# Design review: a minibinder for a VapC family toxin

The starting design was a 91-residue helical minibinder, modelled with its second and third helices, and the loop between them, against a bacterial VapC family toxin from a type II toxin-antitoxin system. All structures and binding effects described here were predicted by computation, and none should be taken as an experimental result.

Target sequence: MRKVLIDTNMYSAFKRGNKDIVSAFQHIDYIGINIVVLAELYAGFKGSKKENSNRIELESFINSPRVHFINNDMDTADFYAQIFNSLKKKGTPIPTNDIWIAASALQNGLALFTLDKHFQYVDGLILK

Starting binder sequence: MTQEELAEEIVEKKKRMLEKAEREGISPEIRENLSRLFLALEIAARSLRNPRKRVKNAGRNFVDYVRETPELASFAGELAELRRLLEEFLA

The two are predicted to dock like this:
């Protein structure tokens, strides 16, 4: 899959220089990053002595030609409701923020590039 | 065509494609991914909001997966039939 959405942990793994992840990013034409991921990253930066440098690094990443910021809208909320109810029926809940990220991936027709296996329970979601 | 007609056609194409995949010995992982892609299309086709945009996006994800999966090279015809169906709805 050459077009992906990434989650918070995938961004962090990429910035830490994980060789397999850095190599995988070289073959991706479109990298989506959702507003919820930005919120999680900002929250984590505020607990760090390196907040300013981390913000500069993230801004540089977002400004890369292959990286596309993706906001939530009414359509995202609709996907959220579908996923939430599906996971409840299955008895396999996942964290609320992960539901928003999955909703964004489905809404935009993107595979999700993630290290978290929780996403396997989301109907119709393709994992890279 | 209507959303209901589209959903019925997607289910029929899903049945045929997954049966061919099993018959040809396509790995369980790839067959599961095909099933997930069809489910995304079914959800999109039955959506109350923006069904055309949702079908377009789910369809693009499906097309990309098949084209990027060498084991599915023999499914070009099935992919073409699915694409024509989606294009008819999107027209």
């Amino acid at each position: 899959m050459r077009k992906v959405l990434i989650d918070t942990n995938m961004y962090s793994a990429f910035k830490r220089g994980n060789k397999d992840i850095v190599s995988a990013f070289q073959h991706i034409d479109y990298i989506g990053i959702n507003i919820v991921v930005l919120a999680e990253l900002y929250a984590g930066f505020k607990g760090s002595k390196k907040e300013n440098s981390n913000r500069i690094e993230l801004e540089s990443f977002i400004n890369s030609p292959r990286v596309h910021f993706i906001n939530n809208d009414m359509d995202t909320a609709d996907f959220y409701a579908q996923i939430f109810n599906s996971l409840k029926k299955k008895g396999t809940p996942i964290p609320t923020n992960d539901i928003w990220i999955a909703a964004s991936a489905l809404q935009n027709g993107l595979a999700l590039f993630t290290l978290d296996k929780h996403f396997q329970y989301v109907d119709g979601l393709i994992l890279k | 065509m209507t959303q209901e007609e589209l959903a019925e056609e997607i289910v029929e194409k899903k049945k045929r494609m997954l049966e061919k995949a099993e018959r040809e010995g396509i790995s369980p992982e790839i067959r599961e991914n095909l099933s997930r892609l069809f489910l995304a299309l079914e959800i999109a086709a039955r959506s109350l909001r923006n069904p055309r945009k949702r079908v377009k996006n789910a369809g693009r994800n499906f097309v990309d997966y098949v084209r990027e999966t060498p084991e599915l090279a023999s499914f070009a015809g099935e992919l073409a039939e699915l694409r024509r169906l989606l294009e008819e709805f999107l027209a």

Binder helix 2 lay along the target's Q120–I126 stretch, with N33, R36, L37, L39 and A40 making the contacts. R49 in the binder's loop and R54 in helix 3 faced a target helix bearing M74, D75, D78 and F79. The rest of helix 3 ran past the target's Q107, N108 and G109 to its N-terminus, which the binder met with Y65 and E68.

Each mutant was made from the best design up to that point, called the current lead, and compared with it.

## The two ends of the target chain

E68K reversed the charge of a binder helix 3 glutamate that had formed a hydrogen bond with the backbone of the target's M1. The mutant ranked far lower than the starting design, and could not be placed on the target with confidence. The target begins with M1, R2 and K3, a positively charged stretch, so repulsion of the lysine was a likely cause.

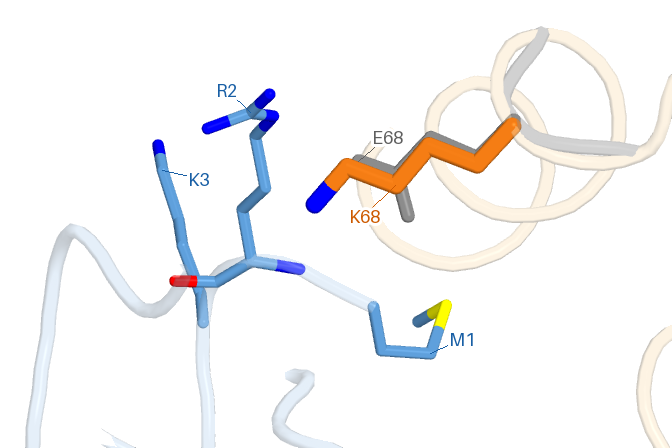
E68K, overlaid on the starting design's pose near target M1, R2 and K3, with the old side chain gray, the new one orange and target residues blue. These views use one predicted model apiece and draw its polar contacts as dashes; a bond that most other predictions lack is treated as absent in the text.

N33F put an aromatic ring on binder helix 2, where the asparagine had rested against the target's I126. It scored below the starting design. No dependable pose emerged, so the ring's contacts were unknown. A hydrophobic residue might seem a natural partner for isoleucine, but phenylalanine may have been too bulky for this spot.

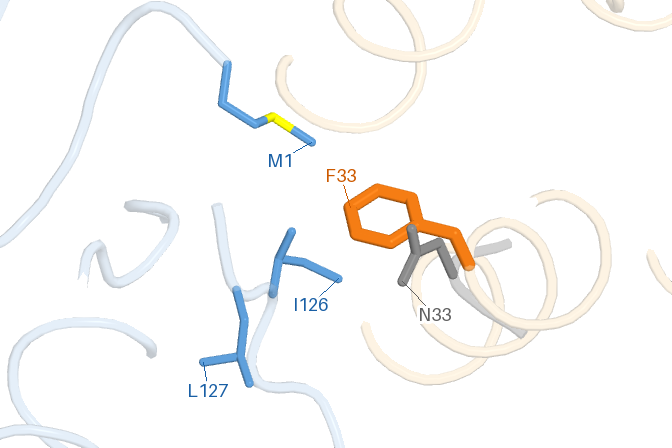
N33F beside the target's M1, I126 and L127.

## The binder loop facing F79 and Q82

S47M lengthened a binder loop residue that had only grazed the target's Q82. Predicted binding was greatly improved, and this mutant became the current lead. The methionine lay against the target's F79 and Q82. Elsewhere, binder I43 gained contact with target Q82 and D123, and binder E68 with target R2. A flexible, nonpolar side chain probably covered surface that serine could not reach, though the wider adjustment of the interface may also have contributed.

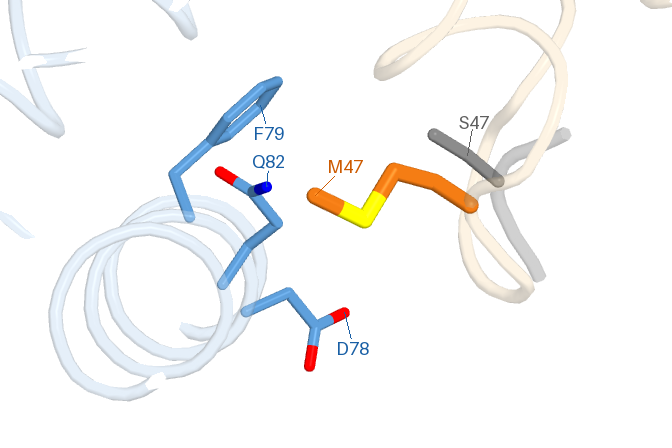
S47M with the target's D78, F79 and Q82.

M47F exchanged that methionine, and its contacts with target F79 and Q82, for phenylalanine. The mutant scored far below the current lead and had no reliable binding arrangement. Hydrophobicity alone was evidently not enough. Methionine can bend to follow a surface, whereas a rigid ring may have found no room beside F79.

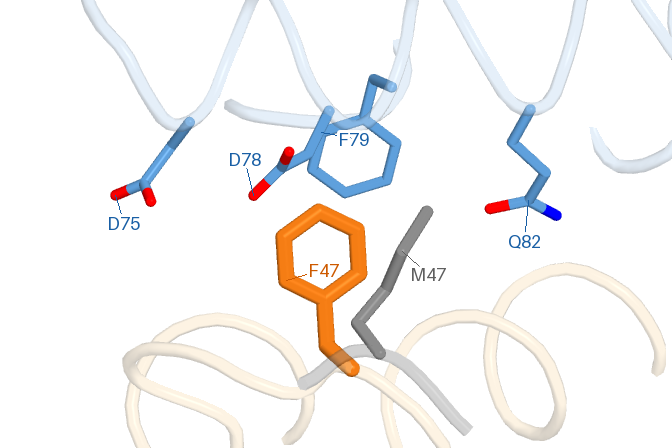
M47F among the target's D75, D78, F79 and Q82.

## Helix 2 along the Q120–I126 stretch

R36T shortened a binder arginine that had hydrogen-bonded to the target backbone at Q120, V122 and L125, while lying against Q120, G124, L125 and I126. It ranked far lower, and its position on the target became uncertain. Arginine carries hydrogen-bond donors at the end of a long chain, well suited to exposed backbone carbonyls in a loop. Threonine was presumably too short to take over that role.

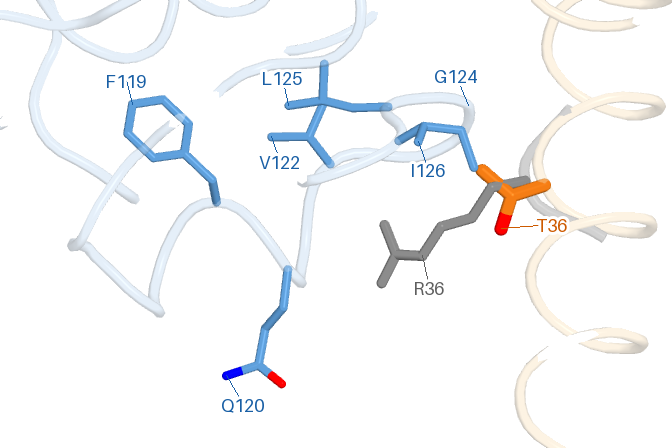
R36T next to the target's F119, Q120, V122, G124, L125 and I126.

L39V trimmed a binder helix 2 leucine that had touched the target's D123. The mutant scored above the S47M design and replaced it as the current lead. Valine contacted both D123 and G124, suggesting that a shorter side chain let the helix settle more closely against the target loop. Binder R54 also gained contact with target Q107, including a backbone hydrogen bond. Some contacts were lost: binder R36 no longer leaned on target Q120, although their hydrogen bond remained, while binder I43 left target D123 and binder M47 left target Q82.

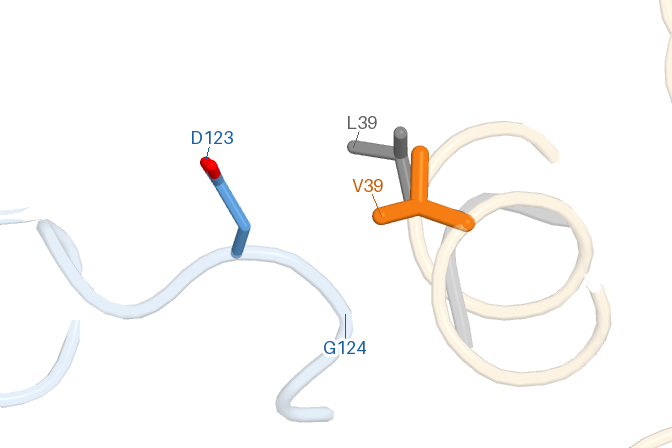
L39V against the target's D123 and G124.

R36W tested a large aromatic residue in place of the binder arginine, which still bonded to the target backbone at Q120, V122 and L125 and touched G124 and I126. Predicted binding was sharply reduced, and the complex could not be modelled with confidence. Tryptophan offers bulk and a ring NH, but it probably could not reproduce the reach and hydrogen-bond geometry of arginine.

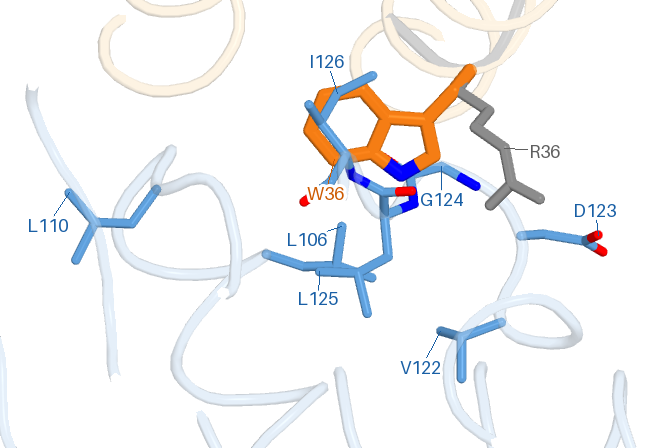
R36W, overlaid on the current lead's pose, with target L106, L110 and V122 through I126.

## The N-terminal patch and the backbone site

E68V removed the charge from the binder glutamate that bonded to the backbone of target M1. This mutant ranked about level with the current lead, which was retained. Valine lost the hydrogen bond but made close contact with the target's M1 and R2. Farther away, binder K53 and R54 gained salt bridges to target D75 and D78, respectively. Binder R49 and N50 lost packing against D75, and R54 lost its bond to target Q107. These shifts may have offset one another, but an acid at position 68 did not appear essential.

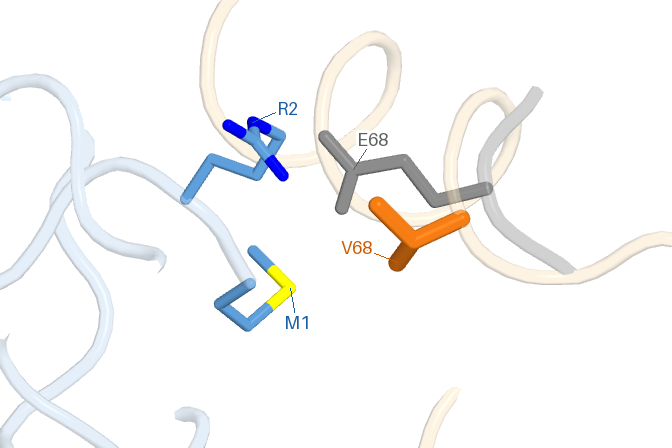
E68V near the target's M1 and R2.

Y65F took the hydroxyl off a binder helix 3 tyrosine that had sat against the target's M1. It scored below the current lead. The ring still touched M1, but binder N33 lost contact with target I126, and a salt bridge that the lead had formed between binder D64 and target K3 disappeared. The hydroxyl had no identified hydrogen bond to the target, so the local contacts did not explain why removing it mattered.

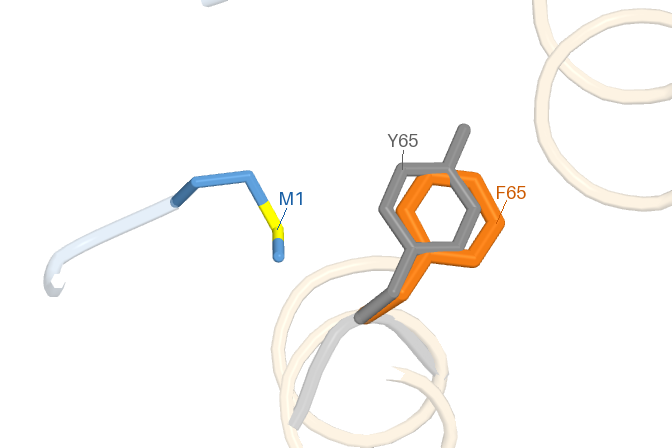
Y65F beside the target's M1.

E68R placed arginine at the binder position where glutamate bonded to the target's M1 backbone. The mutant ranked far lower. The arginine lay against the target's R2, bringing like charges together, and the salt bridge from binder D64 to target K3 was lost. With lysine and arginine both strongly disfavored and valine tolerated, the likeliest constraint at position 68 was to avoid positive charge.

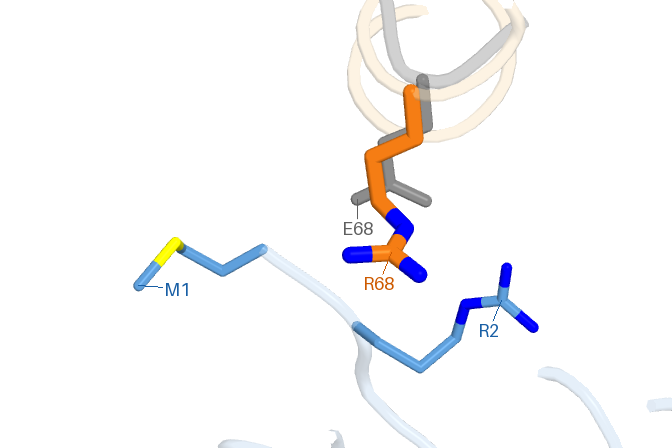
E68R with the target's M1 and R2.

R36I substituted a branched, nonpolar residue for the binder arginine and its bonds to the target backbone at Q120, V122 and L125. Predicted binding was reduced, though the drop was less severe than those seen with threonine and tryptophan. Isoleucine nestled against target G124, L125 and I126, and binder I43 regained contact with target D123, but the hydrogen bonds were gone. Nonpolar contact seemed to replace only part of what arginine supplied.

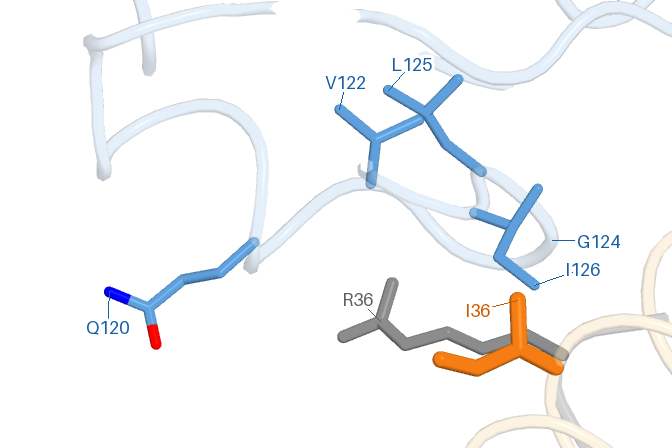
R36I alongside the target's Q120, V122, G124, L125 and I126.

## Around D75 and F79

R54N shortened and neutralized a binder helix 3 arginine. In the current lead it had formed a salt bridge with target D75, touched F79 and Q107, and hydrogen-bonded to the Q107 backbone. The mutant ranked higher and became the current lead, carrying S47M and L39V with it. Asparagine kept only the F79 contact, while binder E68 gained contact with target R2. The contacts did not readily account for the gain. One possibility was that the arginine's interactions had not repaid the cost of confining a long, charged side chain at the interface.

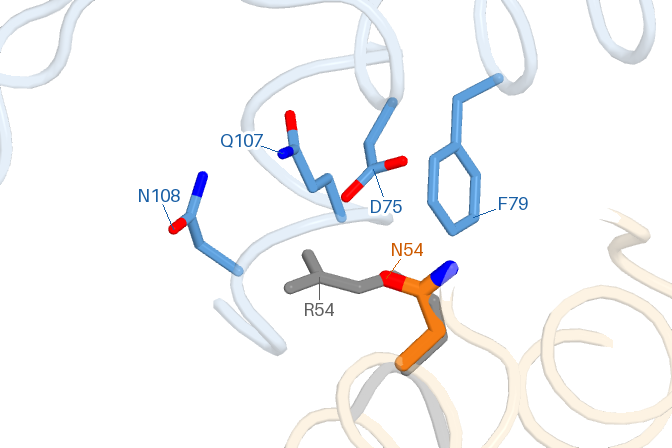
R54N amid the target's D75, F79, Q107 and N108.

M47S restored the original serine to the binder loop, where methionine now lay against target D78 and F79. Predicted binding was essentially unchanged, and the current lead kept its methionine. Serine only brushed F79. Binder N54 gained a hydrogen bond to target D75, while binder R49 lost its salt bridge to that residue and N50 lost its packing there. The large early benefit of methionine thus appeared to depend on context, and it was no longer evident once L39V and R54N were both present.

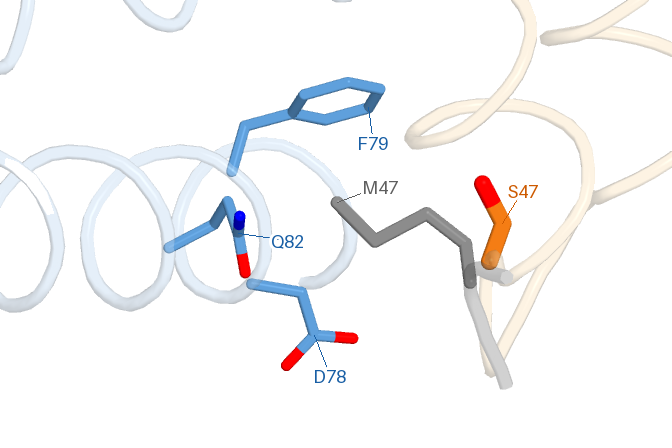
M47S near the target's D78, F79 and Q82.

## Helix 2 and the adjoining loop

N33D gave a negative charge to the binder asparagine that touched the target's I126. It scored about the same as the current lead and was not carried forward. Aspartate, which is nearly identical in size, preserved the I126 contact. Taken with N33F, this suggested that size or shape mattered more here than charge.

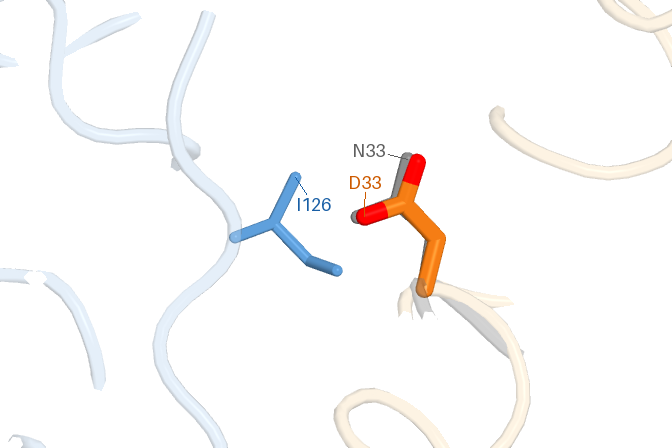
N33D against the target's I126.

R49E reversed the charge of a binder loop arginine that had contacted target M74 and D75 and formed salt bridges with D75 and D78. The mutant ranked lower. Glutamate made only marginal contact with the two aspartates, as would be expected for an acid facing an acidic patch. Unlike the arginine at position 54, this one seemed to be a useful partner for the patch.

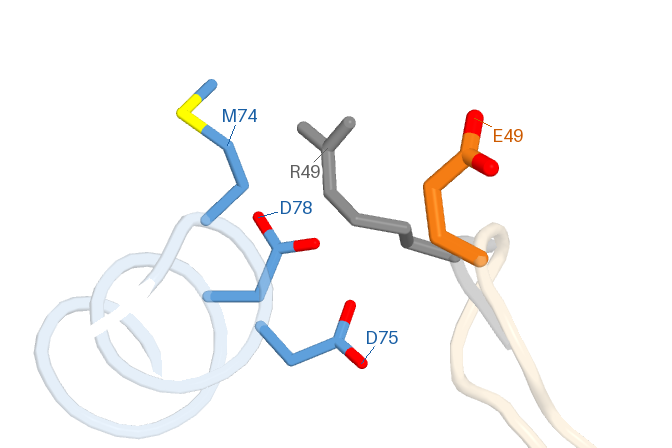
R49E facing the target's M74, D75 and D78.

V39T replaced a methyl group with a hydroxyl on the binder valine that sat against target D123 and G124. Predicted binding was about unchanged, so valine stayed. Threonine kept both contacts. Since these two residues share a compact, branched shape, and valine had scored above leucine, fit probably counted for more than hydrophobicity.

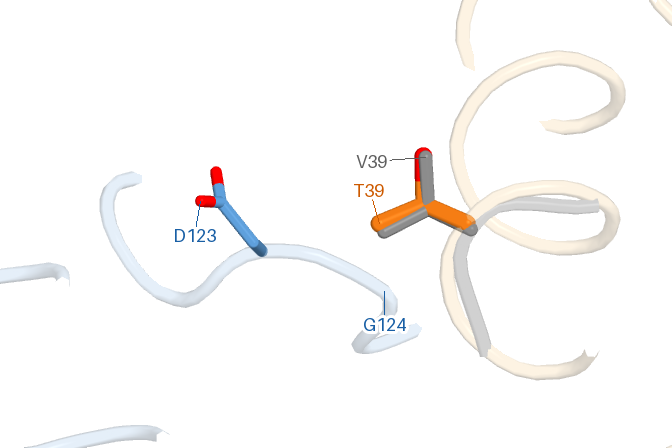
V39T beside the target's D123 and G124.

## The resulting design

The best design overall was L39V/S47M/R54N. It ranked far higher than the starting design, and its interface was predicted with confidence.

Final binder sequence: MTQEELAEEIVEKKKRMLEKAEREGISPEIRENLSRLFVALEIAARMLRNPRKNVKNAGRNFVDYVRETPELASFAGELAELRRLLEEFLA

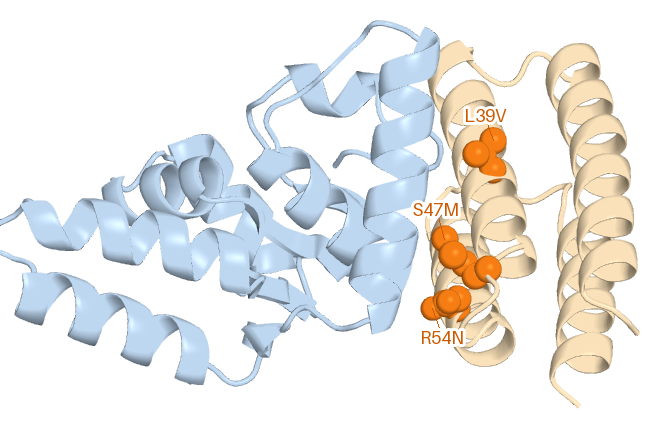
The whole final complex, with the target pale blue, the binder pale orange and the changed side chains L39V, S47M and R54N as orange spheres.

## What this target wants from a binder

Along the target's Q120–I126 stretch, the predictions favored arginine at binder position 36, bonding to the backbone of Q120, V122 and L125. Every replacement tried ranked lower. Nearby, they favored compact side chains: valine or threonine at 39, and asparagine or aspartate rather than phenylalanine at 33.

At the target's D75–Q82 surface, the predictions favored arginine over glutamate at binder position 49, but neutral asparagine over arginine at 54. Position 47 accepted methionine or, in the final background, serine, while phenylalanine was strongly disfavored.

At the target's basic N-terminus, they favored tyrosine over phenylalanine at binder position 65, and glutamate or valine at 68, with lysine and arginine to be avoided there. Binder D64 paired with target K3, and binder N57, R60 and N61 lined the target's Q107–G109 segment, although none of these positions was varied. Overall, the predictions favored preserving the backbone hydrogen bonds of R36, keeping like charges apart at 49 and 68, and avoiding new aromatic bulk at 33, 36 and 47.